# Side-chain chemistry at an antibody interface with a CENP-V/GFA domain

The site on this bacterial CENP-V/GFA domain-containing protein poses a mixed chemical problem. Charged side chains and exposed backbone lie beside nonpolar groups, so an antibody Fv must cover the hydrophobic surface while compensating the polar groups that it shields from water.

Target sequence: MSKLTGSCLCGARRYEINGEVQGVYICHCSLCRKASGSVGNSILIVPKEHFRWIQGADHGITYELRPTYTITRCKTCGTPLPAEEDAKAVYVTAGTLDVPLGFGICTHLFCASRADWDRDNIDTQFRSEL

Starting Fv: VH: QVQLQESGPGLVKPSETLSLTCTVSGFDVSKYNWHWVRQAPGKGLEWLGVISYRRNTYYNTPFTSRLTISVDTSKNQFSLKLSSVTAADTAVYYCARWGGREEPHWGQGTLVTVSS VL: EIVLTQSPDFQSVTPKEKVTITCRASQSIDEYLHWYQQKPDQSPKLLIKHASTLESGIPSRFSGSGSGTDFTLTINSLEAEDAATYYCQQFSTVIETFGQGTKLEIK

A model of the two together, with the target as the first chain:
């Protein structure tokens, strides 16, 4: 497996992942939808021993809703990175990858909690521009 | 194998402080979230509180003024202190580990009776 | 505080029947709900995690369903060893709560 690298929007926080990942997990729970401002969180679950900050490890602001749910964002640009961290793993926001992953979505979590608008309508438009 | 064992006095006088210790084997106490739950005789389970691996404590609302949960990393233990007890605090007390992706582990429970 | 209300409080059941226990949350908790079984003088035993996922080693006659505020534990073809008290637990918020319990006895 090649080394994976990623960063926040402004580049102040940069990381690398050295180890195998199974693919992207998308969590659709209401907490993840609010935390991301989107359909859910798209994350890589990375054991701490495989994750390393290149720079900006201390350049985040963390909000703890509860012991098993935190939100960390870049102090400068607000990019969620990582999504959260616990004692064993870093939950890396997949949208911050700077290189191709090579895998797709492996798991959808909390599917019964998807937002009702997280679907295509019969007349949904597919456009290459605004 | 993770094992959790509650210990402490089985009898506590009213108005005094109930003090229990949970001894943890098989895991480093500093790396997980630790809970206390109690069950009065013939009653349901009541969640008391948690101490996170970041050492934040969160207590169920009725207990916020009386409950203290703490960790002793040198002994690989965590503890509960409940002050100003009454007969209503008579219960089986469980220590437990859960949160994140961890499977729940419960201690055997220890009965604490509050009586003069 | 999120209140979990179980129904029924008590049920006397015949072996081999299907049993349904419900848990209603006072506000949405997504799928952040576990089901526990507790036999007399024993610690609670996890049956169903995250509303619907069967815990390893639990018989397939147990199943869970639901999301949001309404949850169901089902025992297909009850066995005598299933006589116990059953609790739902929410862990959506930092203040966790249990339902009041449902006691099942064998007729």
């Amino acid at each position: 497996m090649s080394k994976l690298t990623g960063s926040c929007l402004c580049g102040a926080r940069r990381y690398e992942i050295n180890g195998e990942v199974q693919g992207v997990y998308i969590c659709h729970c209401s907490l993840c939808r609010k935390a991301s401002g989107s359909v859910g969180n798209s994350i890589l679950i990375v054991p701490k021993e495989h994750f390393r900050w290149i720079q900006g490890a201390d350049h985040g602001i963390t909000y703890e809703l509860r012991p098993t749910y935190t939100i960390t964002r870049c102090k400068t640009c607000g990019t969620p990175l990582p999504a959260e961290e616990d004692a064993k793993a870093v939950y890396v926001t997949a949208g911050t990858l700077d290189v191709p992953l090579g895998f797709g979505i492996c798991t959808h979590l909390f599917c019964a909690s998807r937002a009702d608008w997280d679907r295509d309508n019969i007349d949904t438009q597919f456009r290459s521009e605004l | 194998q993770v094992q959790l064992q509650e210990s402490g006095p089985g009898l506590v006088k009213p108005s005094e402080t109930l003090s229990l210790t949970c001894t943890v084997s098989g895991f480093d106490v500093s790396k997980y979230n630790w809970h206390w739950v109690r069950q009065a005789p013939g009653k349901g389970l009541e969640w008391l509180g948690v101490i996170s691996y970041r050492r934040n404590t969160y207590y169920n609302t009725p207990f916020t003024s009386r409950l203290t949960i703490s960790v002793d990393t040198s002994k690989n233990q965590f503890s509960l202190k409940l002050s100003s007890v009454t007969a209503a605090d008579t219960a089986v007390y469980y220590c437990a580990r859960w949160g994140g992706r961890e499977e729940p582990h419960w201690g055997q429970g220890t009965l604490v009776t509050v009586s003069s | 505080e999120i209140v979990l209300t179980q129904s029924p409080d008590f049920q006397s059941v015949t072996p081999k029947e299907k049993v349904t226990i419900t848990c209603r949350a006072s506000q949405s908790i997504d799928e952040y709900l576990h089901w526990y079984q507790q036999k007399p003088d024993q610690s609670p035993k996890l049956l169903i995690k995250h509303a619907s996922t069967l815990e390893s080693g639990i018989p397939s006659r147990f199943s869970g369903s639901g999301s949001g505020t309404d949850f169901t534990l089902t025992i297909n073809s009850l066995e005598a060893e299933d006589a116990a008290t059953y609790y739902c637990q929410q862990f959506s918020t930092v203040i966790e709560t249990f339902g009041q319990g449902t006691k099942l006895e064998i007729k």

All structures and binding outcomes here are predictions, with no experimental measurements behind them. Each mutant is compared with the parent, the best design at that point. Numbering is sequential along each chain and follows no antibody scheme.

## The light-chain loops and heavy-chain CDR-H3

The light-chain change p.Phe91Asp replaces a CDR-L3 ring that only grazes target Arg66. As a result, predicted affinity increases, and the mutant becomes the parent. The aspartate hydrogen-bonds to Arg66 through its backbone, and heavy-chain Asn56 gains contact with target Glu64. A small acidic residue may suit the arginine's surroundings better.

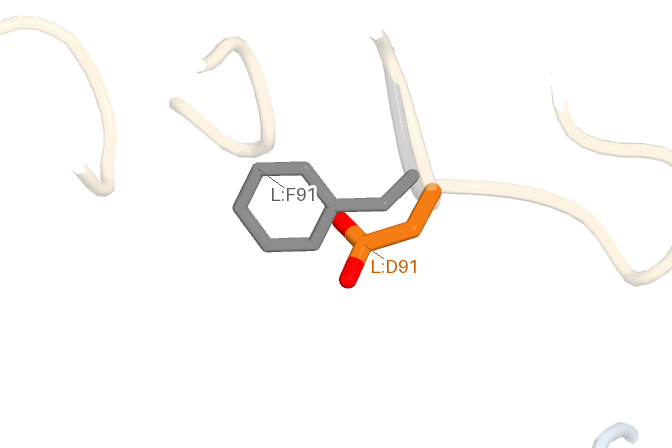
Light-chain p.Phe91Asp is shown with the old side chain gray and the new one orange; no target residue, blue in other close-ups, is near enough to appear. Only one of the repeated predictions is pictured each time, with dashes for its possible hydrogen bonds; a bond that most other predictions lack is treated as absent in the text.

In CDR-L1, light-chain p.Glu31Phe replaces a glutamate that touches target Phe110 and Ala112 and hydrogen-bonds to Ser113 and the Ala112 backbone. When it is modeled, the complex is greatly destabilized. No reliable pose emerges, perhaps because a rigid ring cannot fit against this target loop.

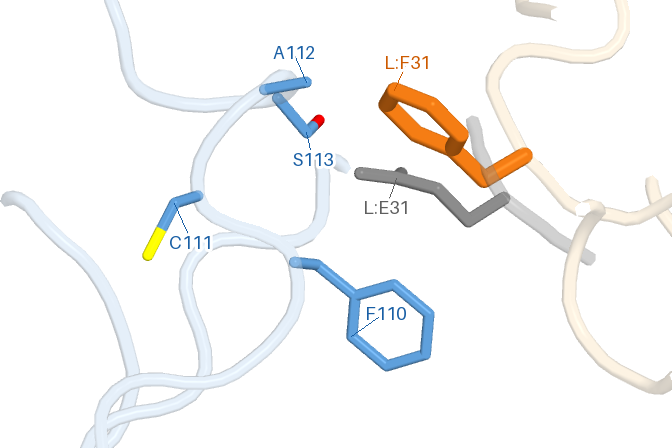
Light-chain p.Glu31Phe is shown beside target Phe110, Ala112 and Ser113.

Heavy-chain p.Arg101Asp reverses the charge of a CDR-H3 residue that hydrogen-bonds to target Tyr91. Carrying it, the binder forms a predicted interaction that roughly matches the parent's. The aspartate lies near the like-charged target Asp86, and heavy-chain Tyr53 loses its bond to the target Glu85 backbone. These contacts do not explain the tolerance.

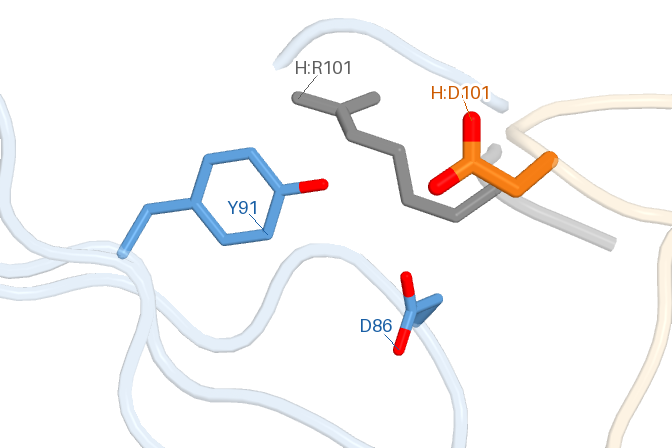
Heavy-chain p.Arg101Asp is shown with target Asp86 and Tyr91.

The next mutant pairs heavy-chain p.Val50Phe, at a CDR-H2 valine resting on target Pro67, with light-chain p.Glu31Trp, at the glutamate contacting target Phe110, Ala112 and Ser113. As a result, computed affinity falls sharply. The binder cannot be placed with confidence. Crowding at light-chain position 31 is again plausible, but either change could be responsible.

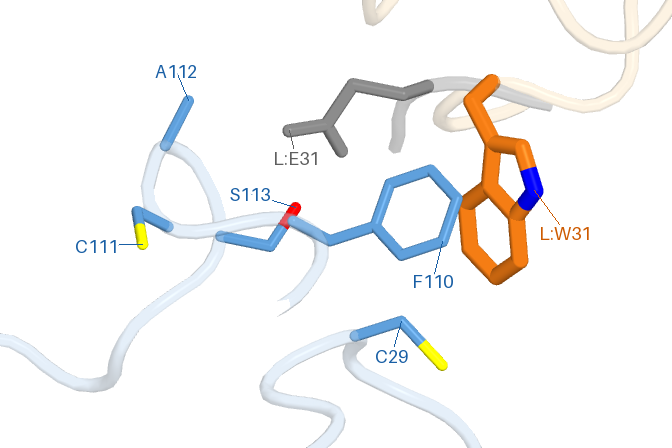
Light-chain p.Glu31Trp is shown near target Cys29 and Phe110 through Ser113.

Light-chain p.Ser92Tyr enlarges a CDR-L3 residue whose backbone hydrogen-bonds to target Arg66. When it is modeled, the complex is greatly stabilized, and the change is carried forward. The tyrosine hydrogen-bonds to target Ser30 and lies against Leu31, which light-chain Tyr32 also contacts. Its hydroxyl and ring probably complement the adjacent polar and nonpolar groups of this target helix.

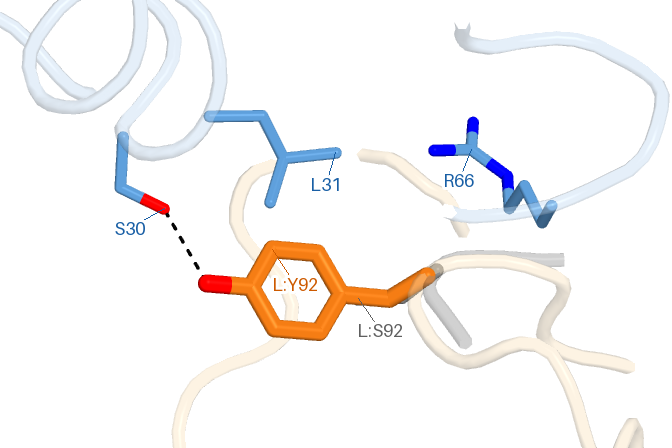
Light-chain p.Ser92Tyr is shown with target Ser30, Leu31 and Arg66.

Light-chain p.Tyr32Thr shortens a CDR-L1 residue nestled against target Cys29, Leu31 and Phe110. With it, the binder forms a predicted interaction far weaker than the parent's. Threonine makes no persistent target contact, and the salt bridge between heavy-chain Arg54 and target Glu64 disappears. The ring's reach is probably needed to cover this hydrophobic patch.

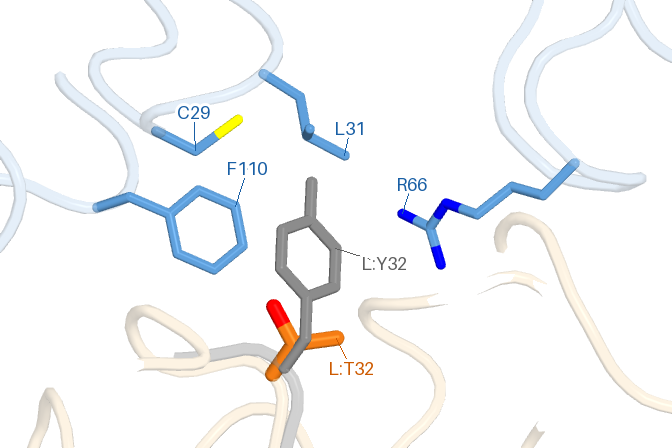
Light-chain p.Tyr32Thr is shown with target Cys29, Leu31, Arg66 and Phe110.

## The surface shared by both chains

Heavy-chain p.Gly99Ser, at a CDR-H3 glycine that brushes target Thr68, accompanies light-chain p.Asp91Tyr, at the aspartate whose backbone bonds to target Arg66. As a result of the pair, predicted affinity decreases greatly. The serine finds no steady partner, while the tyrosine keeps the backbone bond. Heavy-chain Tyr53 loses its bond to target Glu85, and light-chain His50 leaves target Phe110. A ring at light-chain position 91 may be unfavorable, as the first mutant suggests, although the serine's effect cannot be separated.

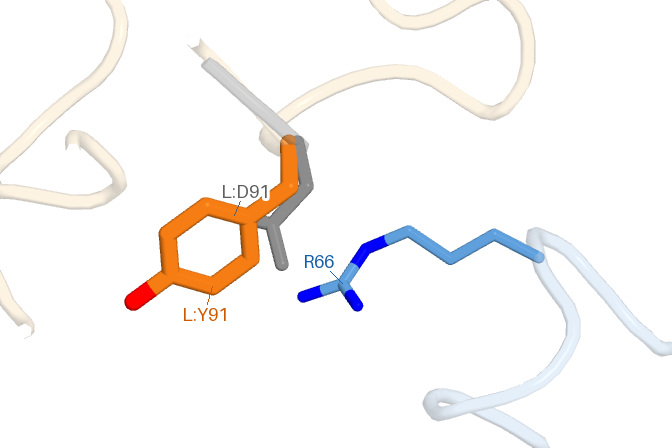
Light-chain p.Asp91Tyr is shown beside target Arg66.

Heavy-chain p.Tyr53Phe removes the hydroxyl from a CDR-H2 residue bonded to the target Glu85 backbone. Alongside it, light-chain p.Asp30Leu replaces a CDR-L1 aspartate that touches target Cys29 and hydrogen-bonds to Ser30, its backbone and Ser113. When both are modeled, the complex is severely destabilized. No dependable pose results. Lost hydrogen bonding is a likely cause, at either position or both.

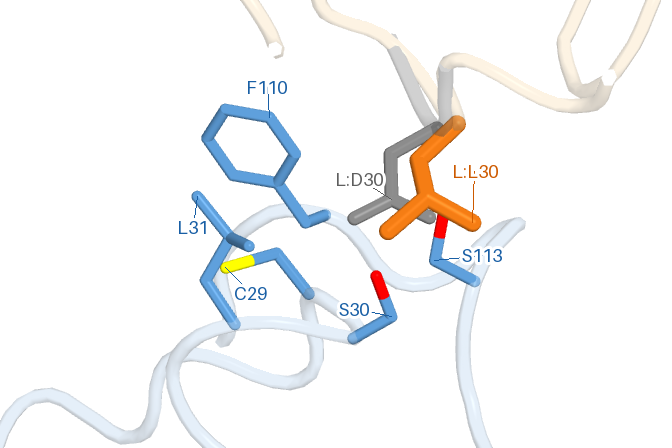
Light-chain p.Asp30Leu is laid onto the parent's pose near target Cys29, Ser30 and Ser113.

Another mutant lengthens that serine-binding aspartate through light-chain p.Asp30Glu and adds heavy-chain p.Tyr58Leu, at a CDR-H2 tyrosine that hydrogen-bonds to target Glu64 and lies against it and Pro67. Carrying both, the binder is predicted to interact far more weakly than the parent. Its placement is uncertain. Glutamate may be too long despite keeping the charge, or leucine may substitute poorly for the ring and hydroxyl.

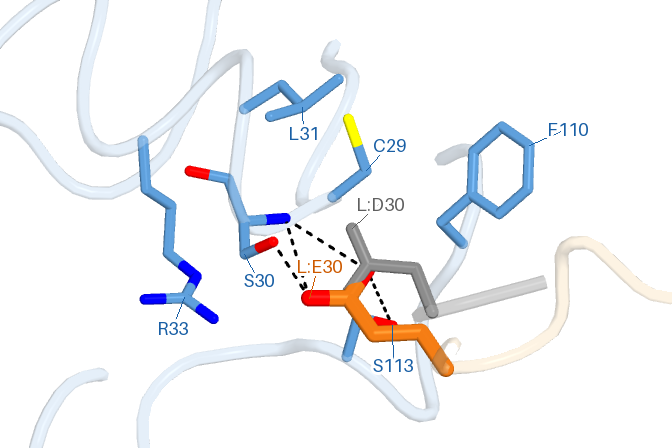
Light-chain p.Asp30Glu is shown with target Cys29, Ser30, Arg33 and Ser113.

Heavy-chain p.Asn33Ser and light-chain p.Val94Ala trim a CDR-H1 residue contacting target Pro67 and a CDR-L3 residue contacting target Arg66, respectively. As a result, predicted affinity increases, and both enter the parent. Serine only skims Pro67, while alanine stays against Arg66. Light-chain Glu31 gains a bond to the target Ser113 backbone and light-chain Tyr32 reaches Arg66, although heavy-chain Arg54 loses its salt bridge to target Glu64. Smaller side chains may let the light chain settle closer, but neither change can be credited alone.

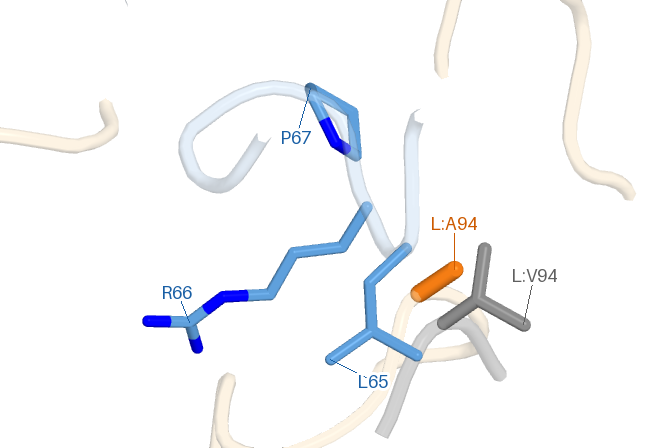
Light-chain p.Val94Ala is shown with target Leu65, Arg66 and Pro67.

## The CDR-H1 and CDR-L1 loops

Heavy-chain p.Phe27Trp enlarges a CDR-H1 ring that has no lasting target contact. When it is modeled, the complex is essentially unaffected. Tryptophan likewise makes no steady contact, so the position probably lies outside the binding surface.

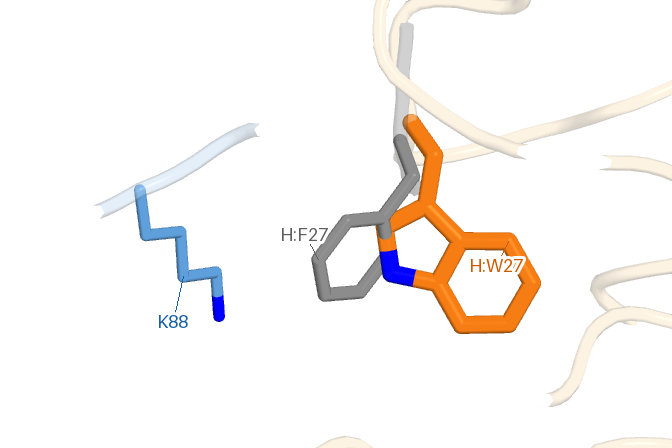
Heavy-chain p.Phe27Trp is shown with target Lys88.

Light-chain p.Glu31Gly strips the side chain from a residue that touches target Phe110 and hydrogen-bonds to Ala112 and Ser113. Carrying it, the binder forms a predicted interaction about equal to the parent's. Glycine retains only a glancing contact with Phe110. The glutamate's bonds may barely repay the cost of desolvating it, which points to bulk as the difficulty with aromatic residues here.

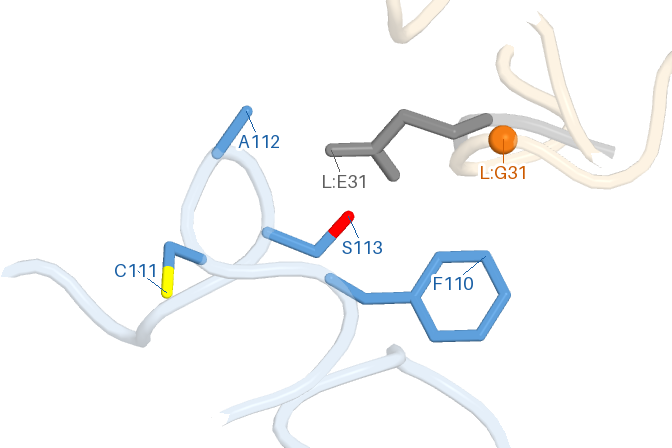
Light-chain p.Glu31Gly is shown beside target Phe110 through Ser113.

## The polar contacts of CDR-H2 and CDR-L1

Heavy-chain p.Asn56Tyr and p.Tyr58Gln alter residues that both touch and hydrogen-bond to target Glu64, with Tyr58 also covering target Pro67. As a result, computed affinity decreases. The new tyrosine lies against Glu64 and Pro67 without a hydrogen bond, and glutamine makes no stable contact. Heavy-chain Ser52 also loses its bond to Glu64, and light-chain Tyr32 leaves target Arg66. Together, the changes probably deprive a covered carboxylate of donors.

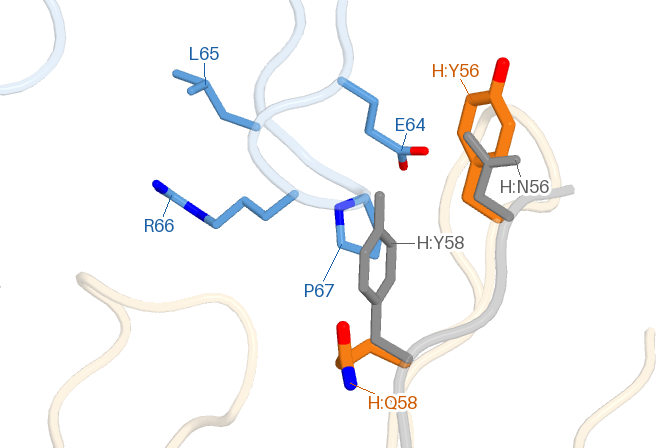
Heavy-chain p.Asn56Tyr and p.Tyr58Gln are shown with target Glu64 through Pro67.

Heavy-chain p.Asn56Arg replaces only the asparagine bonded to target Glu64. When it is modeled, the complex is about as stable as before. Arginine rests against Glu64 and hydrogen-bonds to its backbone, forming no salt bridge. One polar contact apparently substitutes for another.

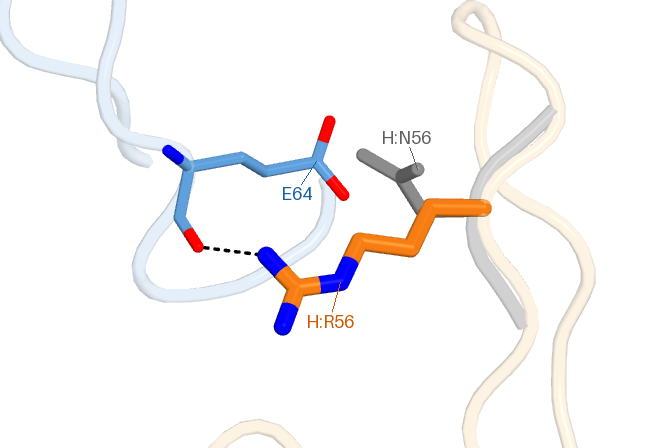
Heavy-chain p.Asn56Arg is shown beside target Glu64.

Light-chain p.Asp30Pro replaces the aspartate that contacts target Cys29 and bonds to Ser30 and Ser113. With proline, the binder forms a predicted interaction far weaker than the parent's. Proline merely touches Ser30, and neighboring light-chain Glu31 loses its hold on target Ala112 and the Ser113 backbone. The aspartate likely ties the target's helix and loop to CDR-L1, although proline may also distort the binder's backbone.

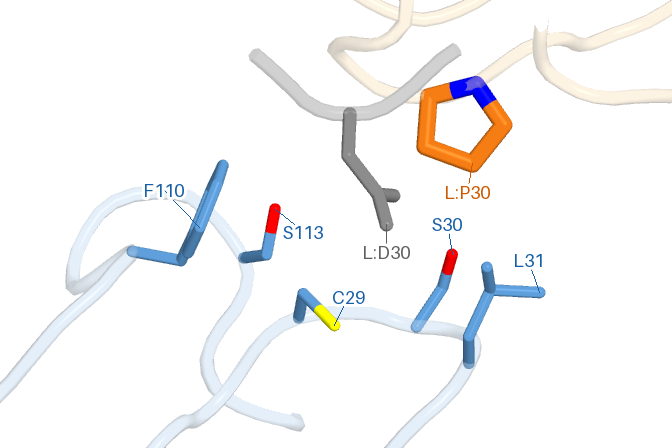
Light-chain p.Asp30Pro is shown with target Cys29, Ser30 and Ser113.

## The interface as a whole

The best design combines light-chain p.Phe91Asp, p.Ser92Tyr and p.Val94Ala with heavy-chain p.Asn33Ser. It is predicted to bind far better than the starting Fv, through a confidently modeled interface.

Final Fv: VH: QVQLQESGPGLVKPSETLSLTCTVSGFDVSKYSWHWVRQAPGKGLEWLGVISYRRNTYYNTPFTSRLTISVDTSKNQFSLKLSSVTAADTAVYYCARWGGREEPHWGQGTLVTVSS VL: EIVLTQSPDFQSVTPKEKVTITCRASQSIDEYLHWYQQKPDQSPKLLIKHASTLESGIPSRFSGSGSGTDFTLTINSLEAEDAATYYCQQDYTAIETFGQGTKLEIK

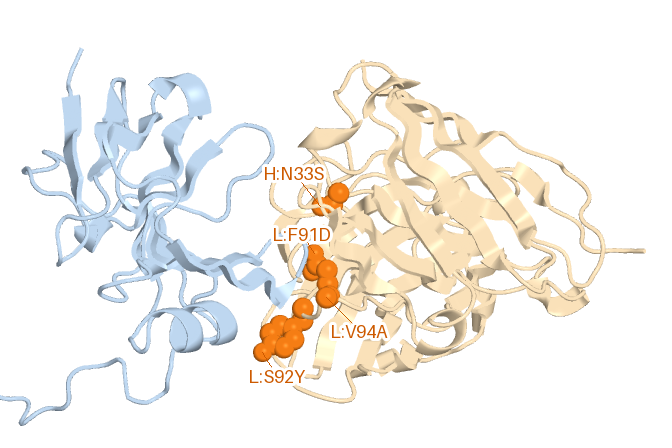
The final complex is shown with the target pale blue, the binder pale orange and side chains differing from the start as orange spheres.

The predictions favor light-chain tyrosines at positions 32 and 92 around target Leu31, and an aspartate at light-chain position 30 bridging target Ser30 and Ser113. Near target Arg66, they prefer aspartate to a ring at light-chain position 91. Target Glu64 appears best served by hydrogen-bond donors at heavy-chain positions 52, 56 and 58, and small residues at heavy-chain position 33 and light-chain position 94 are favored as a pair.

Heavy-chain positions 27 and 101 tolerate the substitutions tried, and light-chain position 31 can do without its side chain. The predictions argue against aromatic bulk at that last position, shortening light-chain Tyr32, replacing light-chain Asp30, and covering target Glu64 without supplying polar partners.